# Exploring a minibinder for a response regulatory domain

The target is a response regulatory domain-containing protein from unclassified Candidatus Omnitrophota.

Target sequence: MSGLTTAVETEKAYVLIIDDDPLLTKTLKKVLGREGYFVDTASNGEEGIRKAKSGFFHLVLCDIRMPGLDGLMTIQHIKDFQKKAGVGKSGFIVITAYDSDENRQNAFQLGVTDFLVKPFDLDKFLGVIEHNASPLAQETPIEEVQKLNQRLKRLLSALPHYDQPKPNPRT

Starting binder: SLKESDFESQDEYLEYLDIKKNPAEGSEVLKQFLKDNIEYTKGHIKRTKSKKDKKLFKEELKIAKKELKKLKEYMKEQ

Predicted structure:
């Protein structure tokens, strides 16, 4: 009867939703949570950046039009952090009430992977999430953290005598 | 001493050389990287539902914390 204990409590993917509409973010969090995703939300770009810096997300959904820091600038800040820190890269999905050639082009120049126009039905939303998350979920967050620790050990070895027995004071 | 082939990218190797060239500044940068890594790993411990993965993250957190302590002691002796 041992095979019944292999249920894995692994999330399908980690998703961050950055949007200043609290009804929308609560609804999308509930829907994705029921589908097996870990979901966190942010009501503005600054909060979104802070959360993206505190752990890996496979997908970041970001509304373009928000008070303060706009969504494309928010995405840029997160991408810059990920490159600088050497952590795993998120996929980015733009959400917008207004679909324009300029917004699409600006988003795709930033490397945004998909574009979701409001209003959308939940089936379309789930389809977009699954399409973008499925390839990214092959990289596990634990593997990324292990790589980061290994990278830091290699960089630390650049310091003189760091990995050696305590040196004689005359050195 | 590590060779370029020991690194996952040229960018990482160049960073290694920069630290080697200026160890005082490099150690301050590495201290911040370790602090960032610790907070990143703590975030994953809070998020994960998997008991297996949570245990693995806690192991990696201990490694990073031990390394930060070692670096801080190293910096005091310089």
């Amino acid at each position: 009867m041992s095979g019944l204990t292999t249920a894995v409590e692994t999330e399908k993917a980690y998703v961050l939703i950055i949007d200043d509409d609290p009804l929308l973010t609560k609804t999308l969090k509930k829907v994705l949570g029921r589908e097996g995703y870990f979901v966190d939300t942010a009501s503005n770009g600054e909060e979104g950046i802070r959360k993206a810096k505190s752990g890996f997300f496979h997908l970041v959904l970001c509304d373009i039009r928000m008070p303060g820091l706009d969504g494309l600038m928010t995405i840029q800040h997160i991408k810059d952090f990920q490159k600088k820190a050497g952590v795993g890269k998120s996929g980015f999905i733009v959400i917008t009430a207004y679909d324009s050639d300029e917004n699409r082009q600006n988003a795709f120049q930033l490397g945004v992977t998909d574009f979701l126009v409001k209003p959308f039905d939940l089936d379309k939303f789930l389809g977009v999430i699954e399409h973008n998350a499925s390839p990214l979920a092959q990289e596990t967050p634990i593997e990324e953290v292990q790589k980061l620790n290994q990278r830091l050990k290699r960089l630390l070895s650049a310091l003189p005598h760091y990995d050696q027995p305590k040196p004689n004071p005359r050195t | 001493s590590l060779k370029e082939s020991d690194f996952e990218s040229q960018d990482e190797y160049l960073e290694y050389l920069d630290i080697k060239k200026n160890p005082a500044e490099g150690s301050e940068v590495l201290k911040q990287f370790l602090k960032d890594n610790i907070e990143y790993t703590k975030g994953h411990i809070k998020r994960t539902k998997s008991k297996k993965d949570k245990k693995l993250f806690k192991e990696e957190l201990k490694i990073a914390k031990k390394e930060l302590k070692k670096l801080k002691e190293y910096m005091k002796e310089q």

All structures and binding outcomes here are computed predictions, not measurements.

## Glu8Ser + Leu30Met

The binder's Glu8 forms a salt bridge with target Arg154, and its Leu30 touches target Leu155, Leu156 and Leu159. What happens with serine and methionine in their places?

Predicted binding is unchanged, so the starting design remains the parent. Ser8 only grazes Arg154, while Met30 trades Leu159 for Leu152, probably an even hydrophobic exchange.

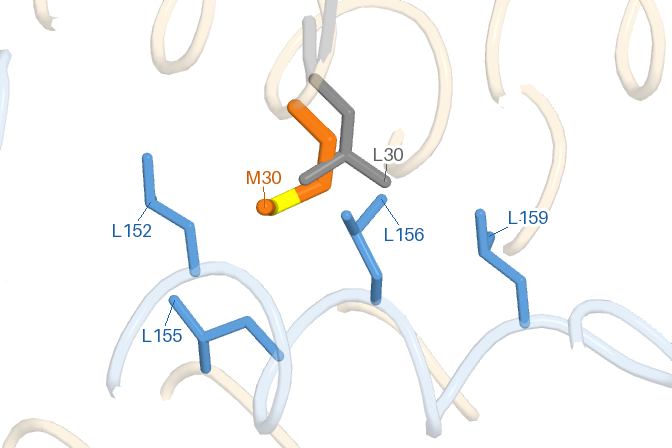
Leu30Met beside target Leu152, Leu155, Leu156 and Leu159, with the old side chain gray, the new one orange and target residues blue. Dashes in these pictures mark polar contacts in a single prediction; the text counts only contacts that most of the models share.

## Ile19Tyr + Glu60Tyr

Binder Ile19 meets target Leu155, Ala158 and Leu159, while Glu60 touches Val145 and Gln146 and hydrogen-bonds to Asn149. How do two tyrosines fare?

The pair is predicted to be harmless, and the parent stays. Tyr19 retains only Leu155, and Tyr60 loses the Asn149 bonds, suggesting that these contacts are dispensable.

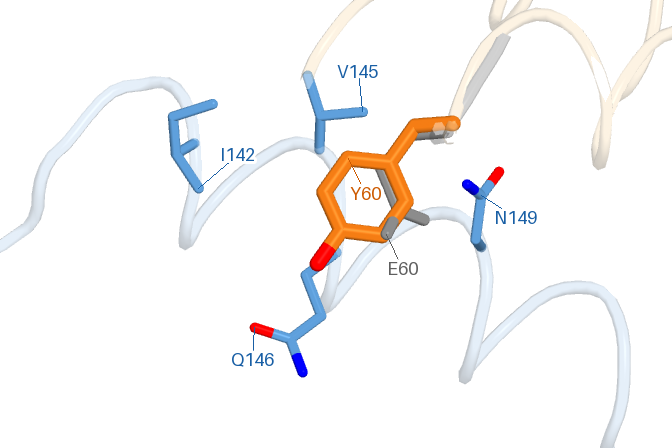
Glu60Tyr near target Val145, Gln146 and Asn149.

## His44Phe + Glu67Trp

Binder His44 contacts target Tyr14, Gly55, Phe56 and Pro141 and hydrogen-bonds to the Phe56 backbone. Glu67 touches target Leu156 and bonds to Tyr162. What do larger, hydrophobic rings do?

They leave predicted binding unchanged and are not kept. Both side-chain hydrogen bonds disappear, perhaps offset as Phe44 reaches Val145 and Trp67 reaches Asn149, Leu152 and Lys153.

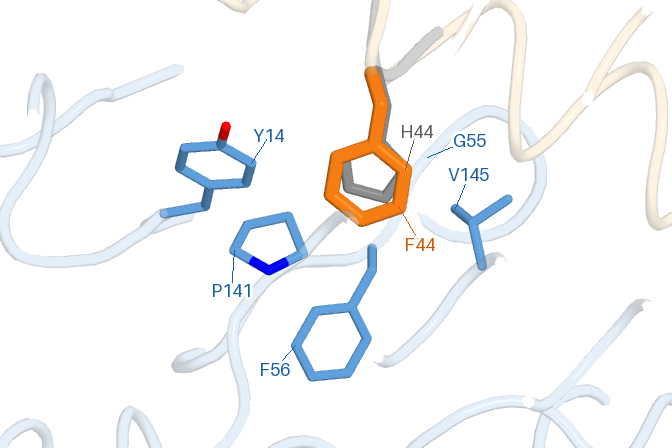
His44Phe among target Tyr14, Phe56, Pro141 and Val145.

## Leu2Asp + Leu30Met

Binder Leu2 rests against target Arg154, and Leu30 against three target leucines. What if aspartate at position 2 accompanies methionine at 30?

No change in binding is predicted, and the parent stands. Asp2 makes no lasting contact, and Met30 again shifts toward Leu152. The binder's N-terminal loop seems to contribute little.

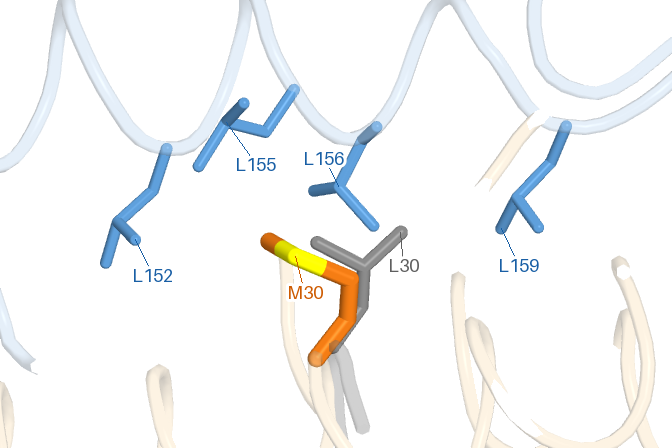
Leu30Met with target Leu152, Leu155, Leu156 and Leu159.

## Glu8Asp + Phe33Asp

Binder Glu8 pairs with target Arg154, and Phe33 lies on target Leu152. How does aspartate suit each site?

Both together are predicted to be harmless, but are not adopted. Asp8 preserves the salt bridge, and Asp33 merely brushes Lys84 and Leu152, so the ring was probably adding little.

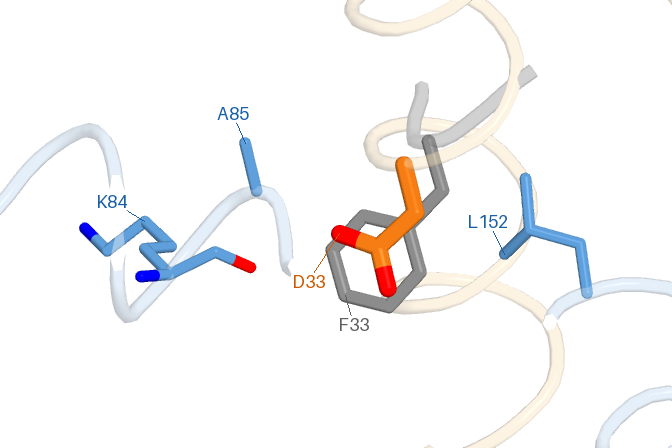
Phe33Asp near target Lys84, Ala85 and Leu152.

## Asn37Val + Glu39Tyr

Binder Asn37 touches target Leu148 and Leu152 and hydrogen-bonds to Asn149, while Glu39 hardly reaches Ser54. What comes of valine and tyrosine here?

Predicted binding is unchanged, as is the parent. Val37 keeps both leucines but gives up the bond, and Tyr39 settles against Lys53 and Ser54. These changes may cancel, or both be minor.

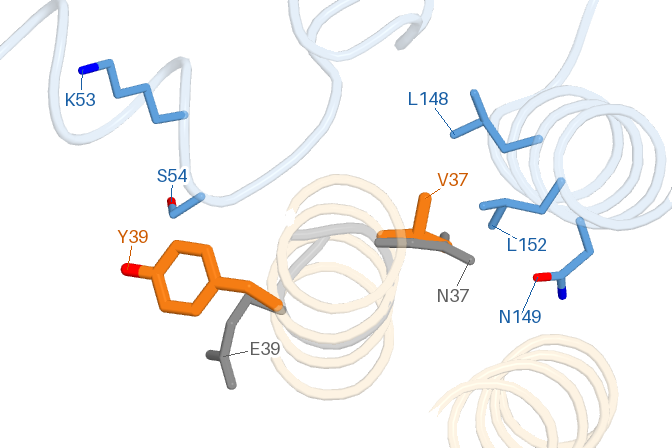
Asn37Val and Glu39Tyr with target Lys53, Ser54, Leu148, Asn149 and Leu152.

## Phe33Met + His44Asn

Binder Phe33 contacts target Leu152, and His44 bonds to the target's Phe56 backbone amid Tyr14, Gly55 and Pro141. What follows when methionine and asparagine replace these rings?

This variant is predicted to bind far more tightly and becomes the parent. Met33 touches both Leu152 and Leu155, while Asn44 keeps the hydrogen bond with less packing. A flexible chain may fit the leucines better, and a small amide may suit the backbone site, but their contributions cannot be separated here.

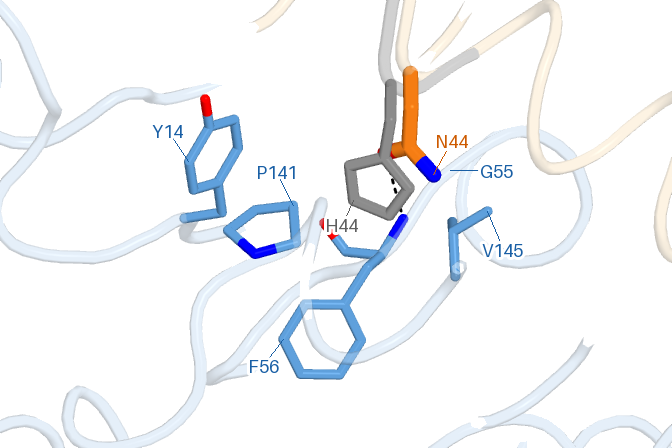
His44Asn near target Tyr14, Gly55, Phe56 and Pro141.

## Ala64Gly + Leu71Met

Binder Ala64 grazes target Asn149. Leu71 contacts target Leu156 and Tyr162, with a backbone hydrogen bond to the latter. How do glycine and methionine compare?

They are predicted to impair binding and are dropped. Gly64 has no stable contact, and Met71 exchanges Leu156 for Leu159 and loses the bond. Glycine may destabilize the helix, or methionine may fit less well.

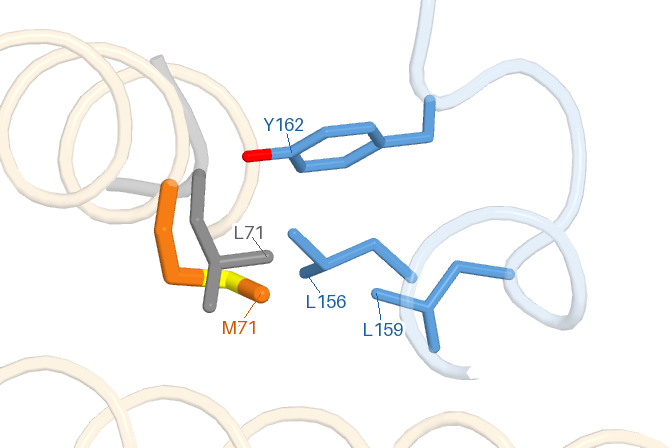
Leu71Met beside target Leu156, Leu159 and Tyr162.

## Asp6Glu + Asn44His

Binder Asp6 lies just within reach of target Arg154, and Asn44 bonds to the target's Phe56 backbone. What happens on lengthening the acid and restoring histidine?

Predicted binding is reduced, so Asp6 and Asn44 stay. Glu6 remains marginal, making histidine the likelier cause. His44 keeps the bond and adds packing on Gly55, Phe56 and Pro141, but binder Met33 loses Leu155. More local contact need not mean a better overall fit.

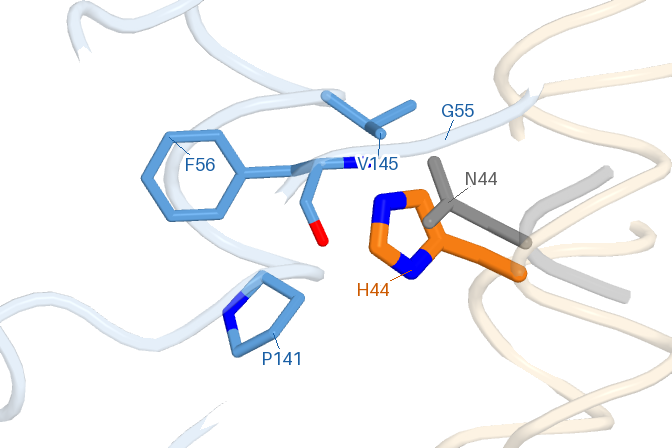
Asn44His with target Gly55, Phe56 and Pro141.

## Glu15Gln + Ala64Gln

Binder Glu15 forms a salt bridge with target Arg151 and touches Leu155, while Ala64 scarcely meets Asn149. What does glutamine do at both positions?

The pair is predicted to improve binding and is carried forward. Gln15 keeps Leu155 without the salt bridge. Gln64 lies against Asn149 and hydrogen-bonds to it, as binder Asn37 loses its own bond there. The longer reach at 64 is a plausible, though not isolated, cause.

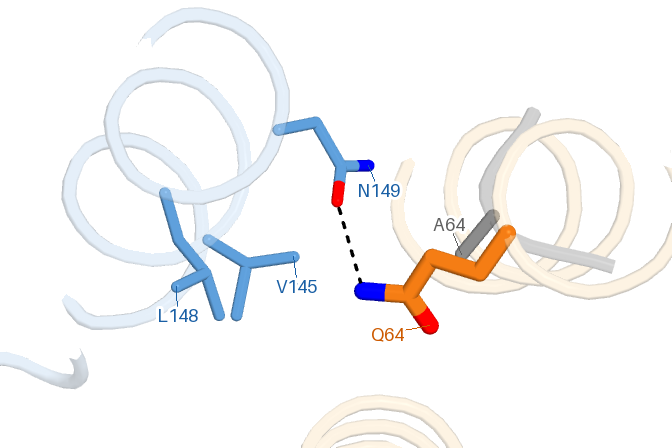
Ala64Gln near target Val145, Leu148 and Asn149.

## Phe57His + Tyr74Trp

Binder Phe57 covers target Pro141, Ile142 and Val145. Tyr74 meets target Leu159, Pro160 and Tyr162 and bonds to the Pro160 backbone. Does the kind of ring matter?

The exchange is predicted to be harmless, and the parent remains. His57 and Trp74 reproduce those contacts, suggesting that both sites accept alternative rings.

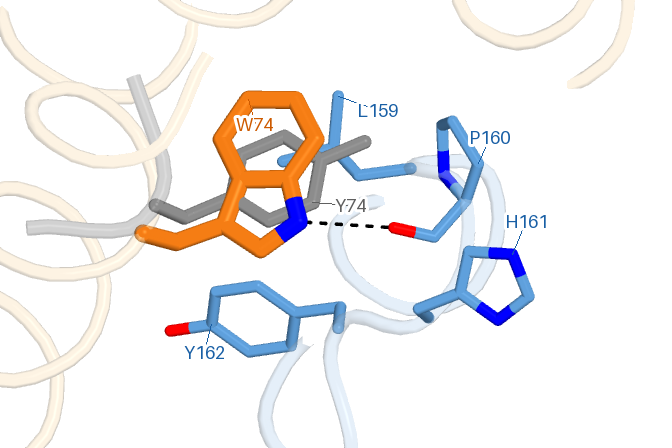
Tyr74Trp beside target Leu159, Pro160 and Tyr162.

## Glu8Leu + Tyr40Val

In this parent, binder Glu8 pairs with target Arg151 and Arg154, and Tyr40 spans target Gly55, Phe56, Val87, Glu144 and Val145. How do leucine and valine fare?

The variant is predicted to bind much more weakly and is discarded. Leu8 loses both salt bridges, and Val40 reaches only Gly55 and Phe81. Since serine was tolerated at 8 earlier, the missing tyrosine is the stronger suspect: valine is too short to span that surface.

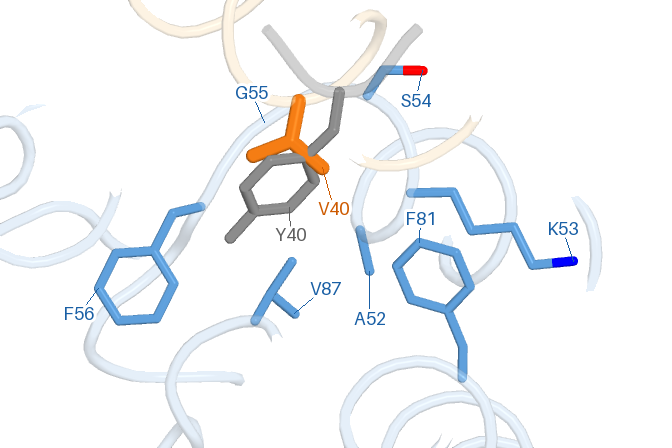
Tyr40Val among target Gly55, Phe56, Phe81 and Val87.

## Met33Glu + Leu71Phe

Binder Met33 contacts target Ala85, Leu152 and Leu155, while Leu71 sits against target Leu156 and Tyr162. What do an acid and a ring bring?

Predicted binding is sharply reduced, and neither is kept. Glu33 abandons the hydrophobic patch for a salt bridge with Arg151. Phe71 adds Leu159 but loses the backbone bond to Tyr162. Aspartate at 33 was tolerated in place of phenylalanine, so charge alone is an unlikely explanation. Losing methionine's packing or crowding position 71 could be responsible.

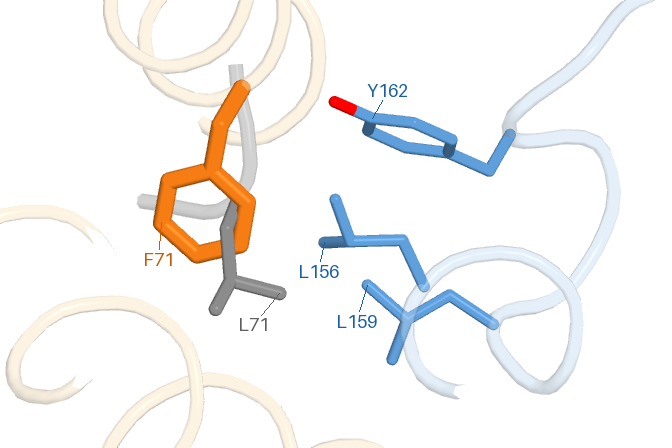
Leu71Phe with target Leu156, Leu159 and Tyr162.

## Gln64Met + Glu77Asp

Binder Gln64 hydrogen-bonds to target Asn149, and Glu77 pairs with target Lys166. What changes with methionine and aspartate?

Predicted binding is unchanged, so the parent holds. Met64 rests on Leu148 and Asn149, and Asp77 loses steady contact. Reach may matter more than hydrogen bonding at 64.

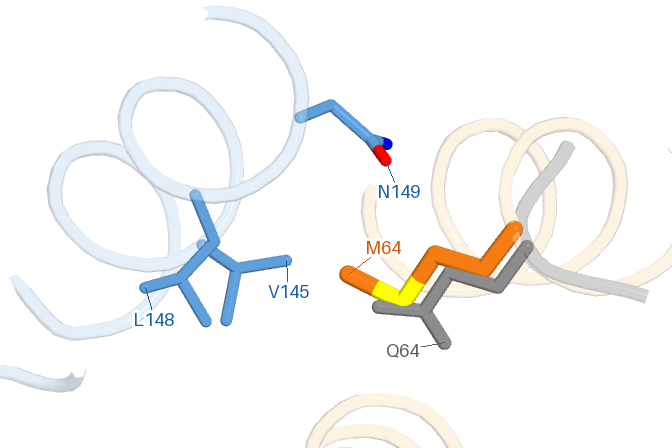
Gln64Met near target Val145, Leu148 and Asn149.

## Glu60Thr + Glu67Leu

Binder Glu60 touches target Val145 and Gln146 and bonds to Asn149, while Glu67 touches Leu156 and bonds to Tyr162. What if threonine and leucine replace them?

Both together are predicted to be harmless, and the parent is retained. Thr60 keeps Val145 and a backbone bond to Asn149, while Leu67 contacts Lys153 and Leu156. Binder Leu71 also loses its Tyr162 bond, suggesting that the bonds to that tyrosine are expendable.

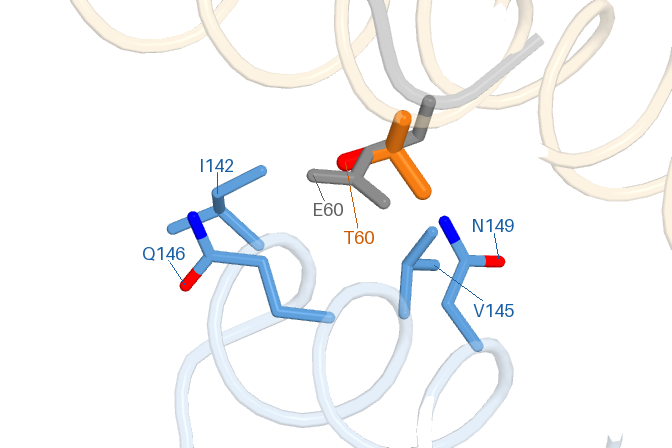
Glu60Thr near target Val145, Gln146 and Asn149.

## What this target favors

The best design carries Glu15Gln + Phe33Met + His44Asn + Ala64Gln and is predicted to bind far more tightly than the start.

Final binder: SLKESDFESQDEYLQYLDIKKNPAEGSEVLKQMLKDNIEYTKGNIKRTKSKKDKKLFKEELKIQKKELKKLKEYMKEQ

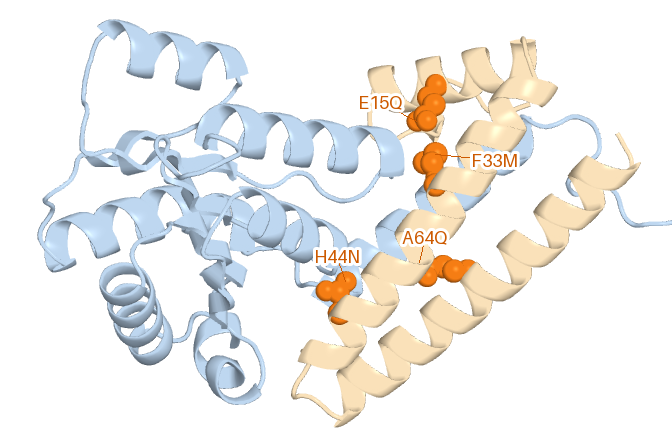
The final complex, with the target pale blue, the binder pale orange and side chains that differ from the start as orange spheres.

The predictions favor hydrophobic coverage of the target's Leu152, Leu155, Leu156 and Leu159, with flexible methionine at binder position 33 and leucine at 30 and 71, though methionine also serves at 30. Around target Gly55 and Phe56, they favor a broad tyrosine at binder position 40 and a compact hydrogen-bonding asparagine at 44. Position 64 appears to want a side chain long enough to reach target Asn149, while 57 and 74 accept different rings.

Several salt bridges and the glutamates at 60 and 67 seem optional. The predictions argue against shrinking Tyr40, restoring His44, putting glycine at 64, exchanging Met33 for an acid or replacing Leu71. Because every replacement came paired with another, each of these preferences remains an inference.